The target was a twin-arginine translocation signal domain-containing protein from Faecalibacterium, possibly just one domain of it, with this sequence: MKHTPPRKISRRTFLKTGAVAAAVMACAGTLSACWVQPDGNSDIVVTEKIKTIEGVKYTMSVDIITGINFNLNAEAGEGVAAPIFDENKFSVSFYSDKKKGYYIQDAKADSFTFNKENGSCWGRISSSTVENAAGIGFVDSDFTTNDRVEVKYQLAPGKNIIWKIRLESTATTTVR

The starting binder was a nanobody, numbered here sequentially along its chain rather than by an antibody scheme: EVQLVESGGGLVQAGGSLRLSCVASGIIISKNPMAWYRQPPGNERDWVATILGDSTSYADSVKGRFTVSRDNAKNTLYLQMNSLEPEDTATYYCWDNNNHIWGQGTLVTVSS

The two are predicted to dock like this:
Amino acid sequence: MKHTPPRKISRRTFLKTGAVAAAVMACAGTLSACWVQPDGNSDIVVTEKIKTIEGVKYTMSVDIITGINFNLNAEAGEGVAAPIFDENKFSVSFYSDKKKGYYIQDAKADSFTFNKENGSCWGRISSSTVENAAGIGFVDSDFTTNDRVEVKYQLAPGKNIIWKIRLESTATTTVR
Amino acid sequence: EVQLVESGGGLVQAGGSLRLSCVASGIIISKNPMAWYRQPPGNERDWVATILGDSTSYADSVKGRFTVSRDNAKNTLYLQMNSLEPEDTATYYCWDNNNHIWGQGTLVTVSS
């Protein structure tokens, strides 16, 4: 690992990608889920709900229950520091398979809850914020499990981790 | 089987207080992200509060009046509702974010 550049992964204990002693994460059989970071300006894309990164097991849950919600659960292994997330570095997008495009892109959470003990967080964008931005009503039944929520976290300028997580059938407001 | 069961709803006058309970069975909720939602009559379900570990967040309409808490020994989530207003009338639901399950709800009616 280069120690000369003053730009390090300075998320304190967050996602120690620059300190990956394995340096290269091989993702057997899934190119879109690979944690390969050979240079500093590539985004990391995660499509699995559960992913372990540098000794922290992350579970990303998303739903569109009266808004757009993401819950990022973090379980640090023995001797591994809990991650620290800055709410201002999250952005959220809601992708429509029907439109082949986004209902809302790069929105900031209206509400954010952070568990300082383990680094887990829950971010929420209210239905009114989505309706104002996208022109859609959350009472409409157009959402399906082919749609996805994308949760982006800025690790460094020009470098993001992006969870792209499909909706589950139990994760919508349209079940009435 | 896994269940969330809400209780403690009822009729209360404006300005009054009520405490709702959500008892979990078949799962341990002590570490789960949990939330309270409510559905006013004839309206969609609205978010009320989130609990994540010891951290909590609240909808603006209930901040300062409602408190979410958890008793791990009883495997129970609580919602303390103070200074109730007629606009708080709704069926209140407990949500377990890990298991994606709802309780069956408990009705709160606030009369003026």

The site was a set of target strands and their neighboring loops. Target Trp122 was surrounded by binder Pro33, Ala35, Thr50 and Asn97, while the binder's CDR2 lay along target residues 113 to 115 and reached Ser120 and Cys121. Binder Tyr37, Trp95 and Trp102 gathered around Ile65 in a target loop. All structures and effects on binding came from computer prediction, and none was measured. Each step was built on the best design so far, the parent, and compared with it.

The first step was Leu52Thr in CDR2, where the leucine had rested against target Thr113, Asn115, Ser120 and Cys121. The calculation strongly disfavored it, and the variant could not be placed reliably on the target. Threonine is shorter and more polar, so it probably could not cover the same patch.

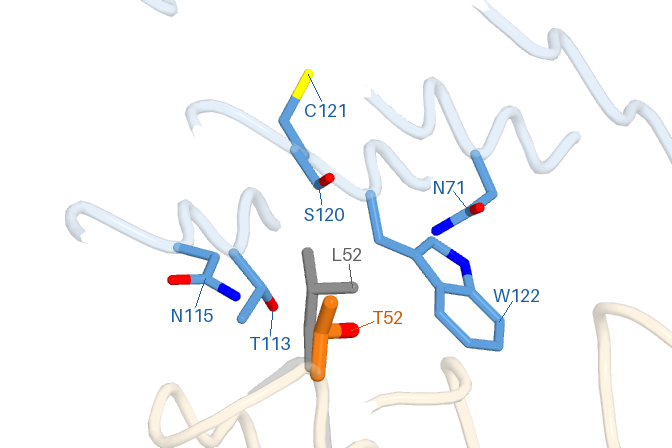
Leu52Thr is overlaid on the parent's pose near target Thr113, Asn115, Ser120 and Cys121, with the old side chain gray, the new one orange and target residues blue. In every panel, a dashed line is a polar contact in that particular model; the text goes by what most predictions agree on, which may be fewer bonds.

The second step paired Pro33Ile/Ser55Arg. Pro33, in CDR1, had touched target Asn71 and Trp122, and Ser55, in CDR2, had hydrogen-bonded to the backbone of target Phe114. The pair was heavily disfavored, leaving no trustworthy complex. Both replacements added bulk at existing contacts, but their effects could not be separated.

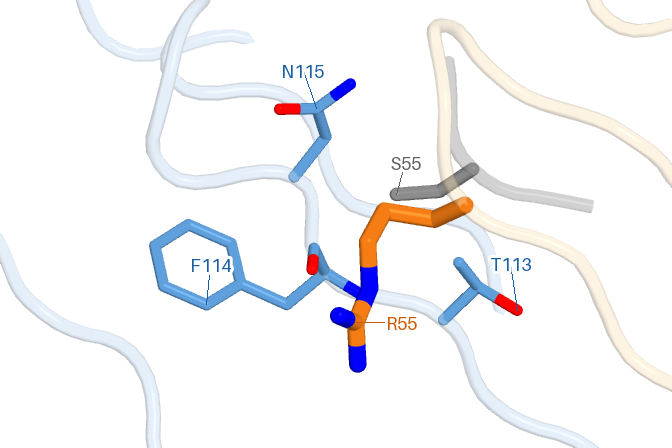
Ser55Arg is shown beside target Thr113, Phe114 and Asn115.

Pro33Trp then changed only the proline lying against target Asn71 and Trp122. This was disfavored by a wide margin, and the model found no convincing binding arrangement. An indole ring may simply have been too large for the space beside the target's own tryptophan.

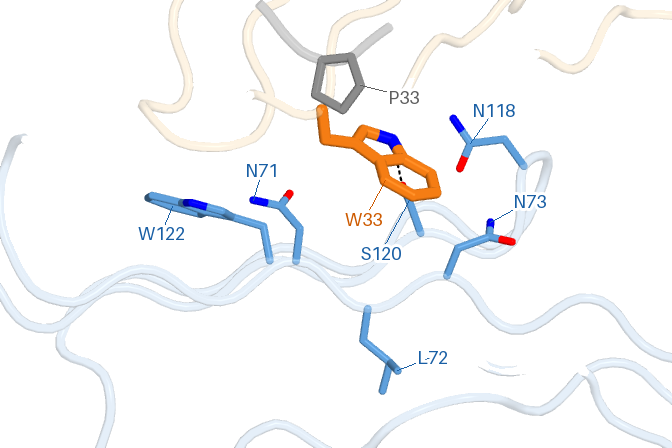
Pro33Trp is shown with target Asn71, Asn73, Ser120 and Trp122.

Leu52Phe/Ser55Tyr put two aromatic rings into CDR2, replacing the leucine on the target's Ser120 and Cys121 patch and the serine bonded to the target's Phe114 backbone. The calculation came down firmly against the combination. With no dependable structure, crowding was a plausible cause, though either ring could have been responsible.

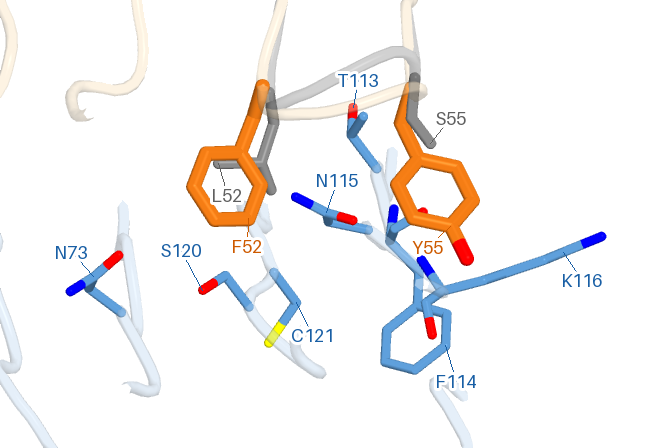
Leu52Phe/Ser55Tyr is laid onto the parent's pose near target Thr113, Phe114, Asn115, Ser120 and Cys121.

Thr50Tyr/Ser57Ile altered two other CDR2 residues: Thr50 had leaned on target Trp122, and Ser57 had hydrogen-bonded to target Thr113. The result was strongly disfavored, and its placement was uncertain. Tyrosine needs much more room than threonine, and isoleucine has no hydroxyl to offer, so either could have disturbed the fit.

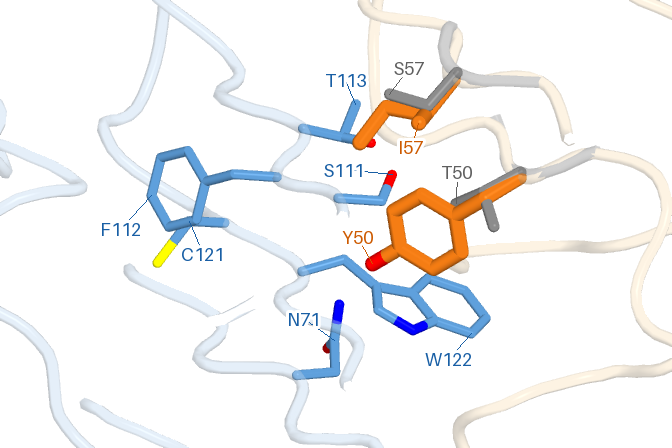
Thr50Tyr/Ser57Ile is overlaid on the parent's pose beside target Ser111, Thr113 and Trp122.

Next came Leu52Ser/Asn97Lys, replacing the leucine spanning target Thr113 to Cys121 and the CDR3 asparagine that touched target Trp122. The calculation sharply disfavored this pair and settled on no credible complex. Serine presumably left the leucine's patch uncovered, as threonine may have done, but the lysine's part remained unknown.

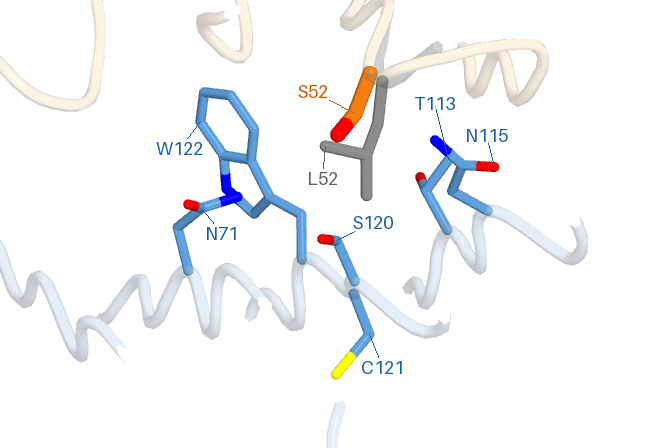
Leu52Ser is laid onto the parent's pose among target Thr113, Asn115, Ser120 and Cys121.

Trp95Tyr changed a CDR3 residue that had packed against target Ile65. The calculation strongly favored it, and the variant became the parent. Tyr95 lay against target Asp63 and hydrogen-bonded to it, and the whole binder shifted. Binder Trp47 and Leu52 now reached target Trp122, and the backbone of binder Arg45 bonded to target Thr66. Binder Ala35 left target Trp122, and binder Ser57 lost its bond to target Thr113. The smaller ring, tipped with a hydroxyl suited to a carboxylate, may have let the nanobody settle better as a whole.

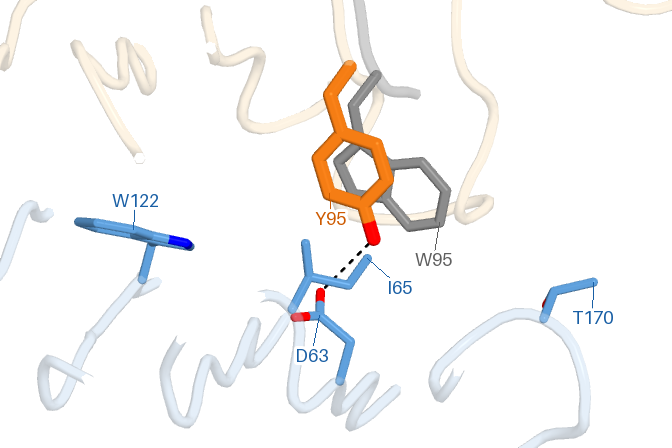
Trp95Tyr is shown with target Asp63, Ile65, Trp122 and Thr170.

On this new parent, Thr50Ser removed a single methyl group from a residue touching target Trp122. Small as the change was, it was heavily disfavored, and no reliable pose emerged. The methyl probably supplied close packing against the indole ring that serine could not.

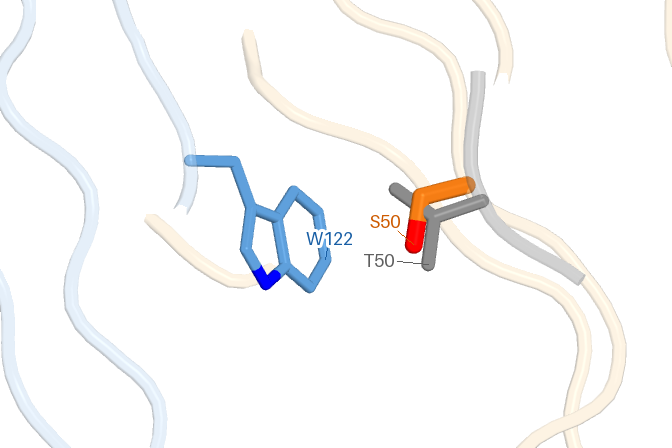
Thr50Ser is shown next to target Trp122.

Lys31Asn/His100Arg combined changes in CDR1 and CDR3. Lys31 had only grazed target Asn73, whereas His100 had bonded to the backbone of target Val62 and touched target Asp63, Thr170 and Ala171. The pair was favored by the calculation, and both replacements were carried forward. Asn31 made no lasting contact. Arg100 kept the backbone bond and the Ala171 contact and formed a salt bridge with target Glu168, although it also approached the positively charged target Lys49. Meanwhile, the Arg45 and Tyr95 hydrogen bonds and the Leu52 contact with target Trp122, all gained in the binder's earlier shift, disappeared. The salt bridge was an attractive explanation, but neither replacement was tested alone.

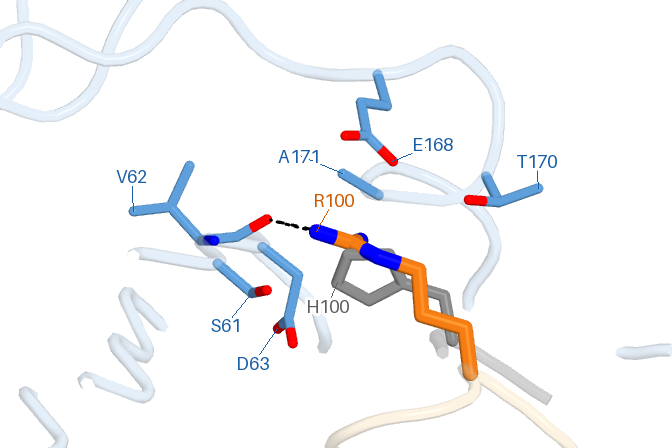
His100Arg is shown with target Val62, Asp63, Glu168, Thr170 and Ala171.

The following step was Leu52Phe/Asn98Gly. Leu52 still covered target Thr113, Asn115, Ser120 and Cys121, and Asn98, in CDR3, hydrogen-bonded to target Asn71. The calculation disfavored the pair by a large margin. Phe52 kept most of the patch but lost Thr113, and Gly98 hardly reached Asn71. A poorly fitting ring, the missing amide or a looser CDR3 could each have contributed.

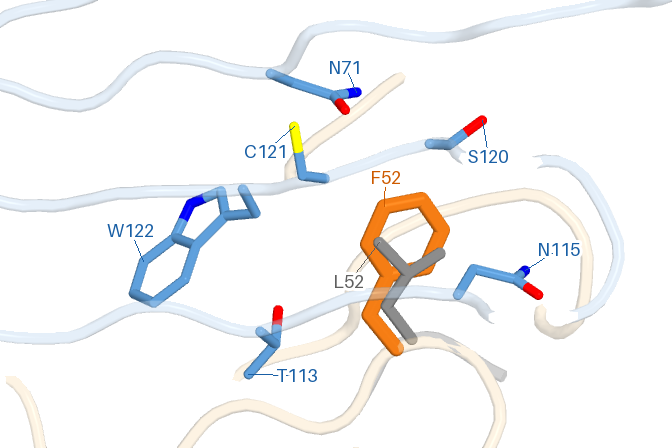
Leu52Phe is shown among target Thr113, Asn115, Ser120, Cys121 and Trp122.

Leu52Ile kept the size and hydrophobicity of the side chain on that same target patch and moved only its branch point. It was strongly disfavored. Ile52 no longer touched target Asn115, binder Pro33 and Asn97 lost interactions with target Trp122, and binder Ser55 slipped off target Thr113. Binder Thr56 gained a backbone bond to target Thr113 and binder Trp102 met target Thr173, but binder Asp54 came close to the like-charged target Glu117. The patch appeared to need leucine's shape as well as its greasiness.

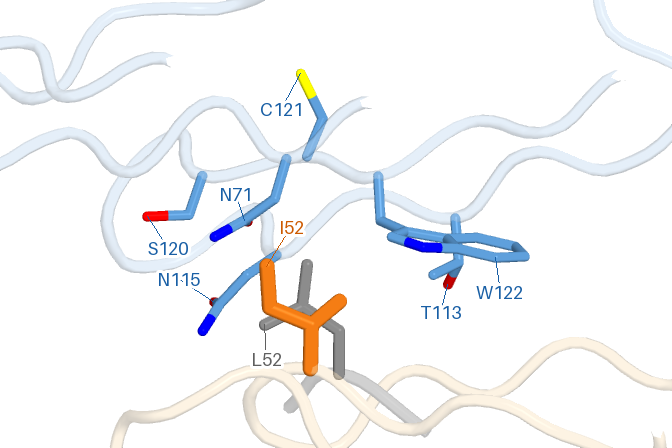
Leu52Ile is shown with target Thr113, Asn115, Ser120, Cys121 and Trp122.

Thr50Asp introduced a negative charge where threonine had packed on target Trp122. The calculation disfavored it severely, even though Asp50 stayed on Trp122, hydrogen-bonded to target Thr113 and made a salt bridge with target Arg124. Binder Ala35 and Tyr37 gained packing, while binder Pro33, Trp47 and Ser55 each lost some, and binder Asp54 again neared target Glu117. Stripping water from a carboxylate beside an aromatic ring may have cost more than the new bonds repaid. Like serine, aspartate also lacked threonine's methyl group.

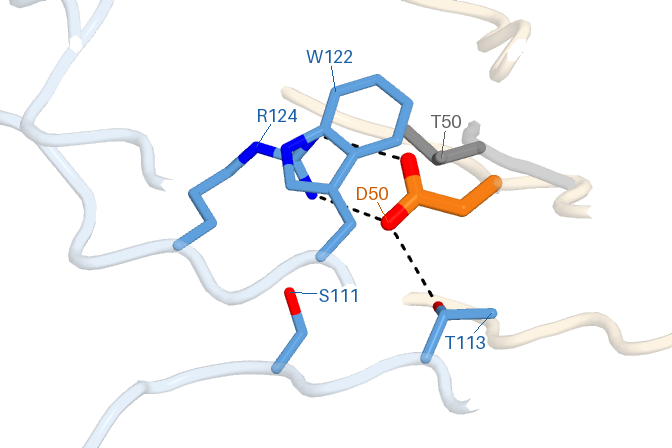
Thr50Asp is shown with target Ser111, Thr113, Trp122 and Arg124.

Ser55Arg was then tried alone. In this parent the serine nestled against target Thr113 and Phe114 and bonded to the Phe114 backbone. The replacement was strongly disfavored, with no well-defined complex. A long, charged side chain probably could not reproduce such a short-range interaction with the strand.

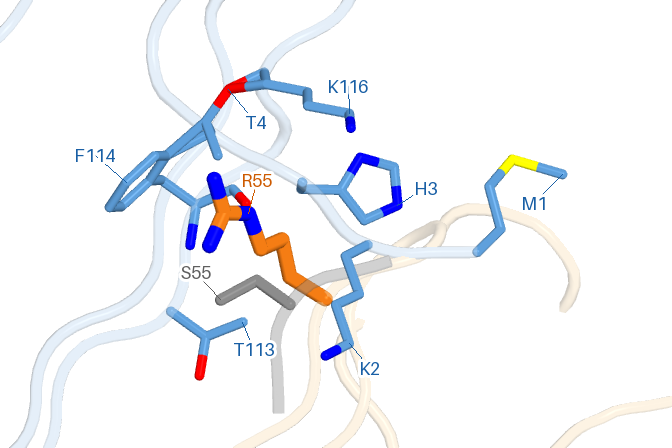
Ser55Arg is shown with target Thr113, Phe114, Lys116 and residues Met1 to Thr4.

Pro33Thr returned to the CDR1 proline packed against target Asn71 and Trp122. The calculation favored this replacement, and it joined the parent. Thr33 kept the contact with Trp122 and added a hydrogen bond to Asn71. Nearby, binder Thr50 reached target Thr113 and binder Asn98 bonded to target Asn73, while binder Asn97 traded a bond to target Trp122 for packing on target Asn71. Threonine seemed to suit both neighbors, offering a nonpolar surface to the ring and a hydroxyl to the amide without the bulk of tryptophan.

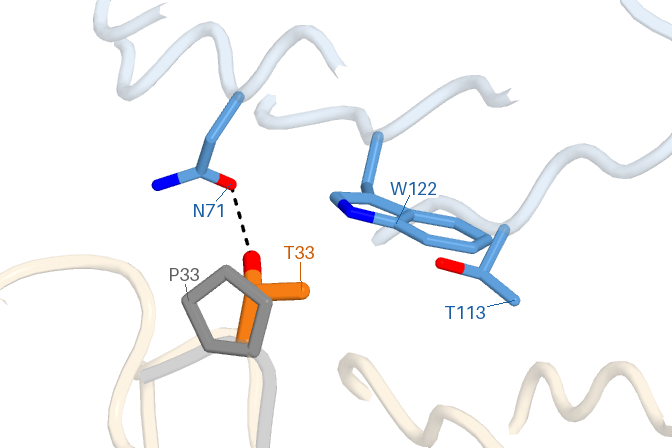
Pro33Thr is shown with target Asn71, Thr113 and Trp122.

Leu52Lys replaced a leucine that by now touched target Phe114 as well as Thr113, Asn115, Ser120 and Cys121. It was heavily disfavored, and the model could not position the binder with any assurance. Lysine is unbranched and charged, and this patch offered it no obvious acidic partner.

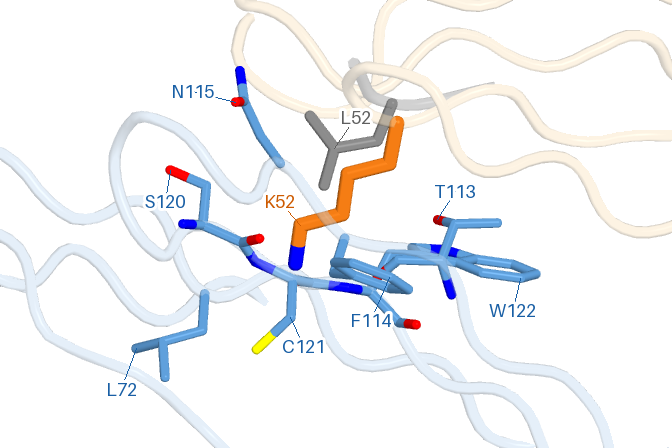
Leu52Lys is overlaid on the parent's pose near target Thr113, Phe114, Asn115, Ser120 and Cys121.

Ser57Tyr enlarged a CDR2 residue that only brushed target Ser111, Phe112, Thr113 and Trp122. The calculation strongly disfavored the change and gave no dependable pose. The serine's faint contacts did not explain so large an effect, though there may have been too little room for a ring.

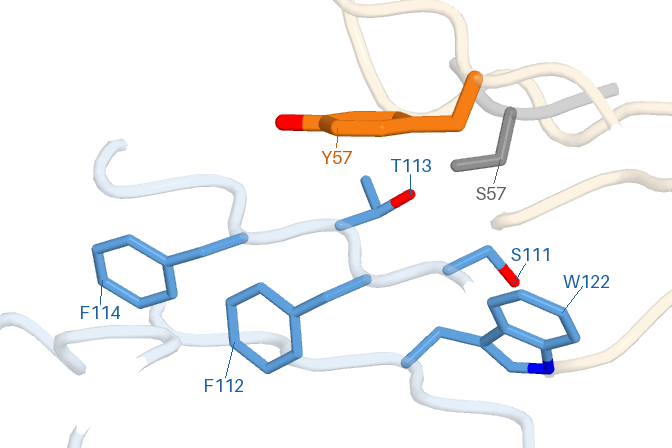
Ser57Tyr is shown beside target Ser111, Phe112, Thr113, Phe114 and Trp122.

The best design was therefore Lys31Asn/Pro33Thr/Trp95Tyr/His100Arg, which the calculation favored far above the starting nanobody and modelled with a confident interface. Its sequence was: EVQLVESGGGLVQAGGSLRLSCVASGIIISNNTMAWYRQPPGNERDWVATILGDSTSYADSVKGRFTVSRDNAKNTLYLQMNSLEPEDTATYYCYDNNNRIWGQGTLVTVSS

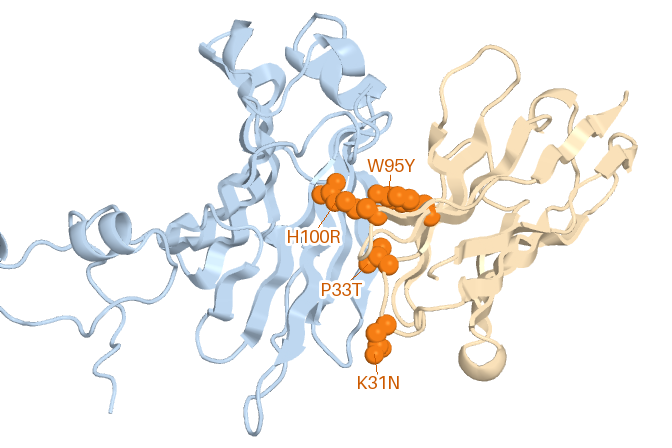
The whole final complex is shown with the target pale blue, the binder pale orange and the side chains that differ from the start as orange spheres.

For this target, the predictions favored compact, closely fitted side chains on the strands around target Trp122 and Thr113. On the binder, that meant threonine at 33 and 50, leucine at 52 and serine at 55 and 57. Binder Thr33 and Asn98 supplied hydrogen bonds to target Asn71, with Asn98 also reaching Asn73. The framework aromatics, which were never varied, completed the surface: Trp47 on target Ser111, Trp122 and Arg124, and Tyr37 and Trp102 on target Ile65.

The predicted gains came in CDR1 and CDR3. Tyrosine was preferred to tryptophan at binder position 95, perhaps for overall fit, since its bond to target Asp63 did not persist. Arg100, favored only in combination with Asn31, held the backbone of target Val62, but its salt bridge was absent from the final model and it remained near target Lys49.

What the predictions advised against was large rings at binder positions 33 and 57, charges at 50, 52 and 55, and even conservative substitutes for Thr50 or Leu52. Every variant that altered CDR2 was strongly disfavored, including one that gained a salt bridge, so the calculations favored preserving that loop's fit over adding contacts to it.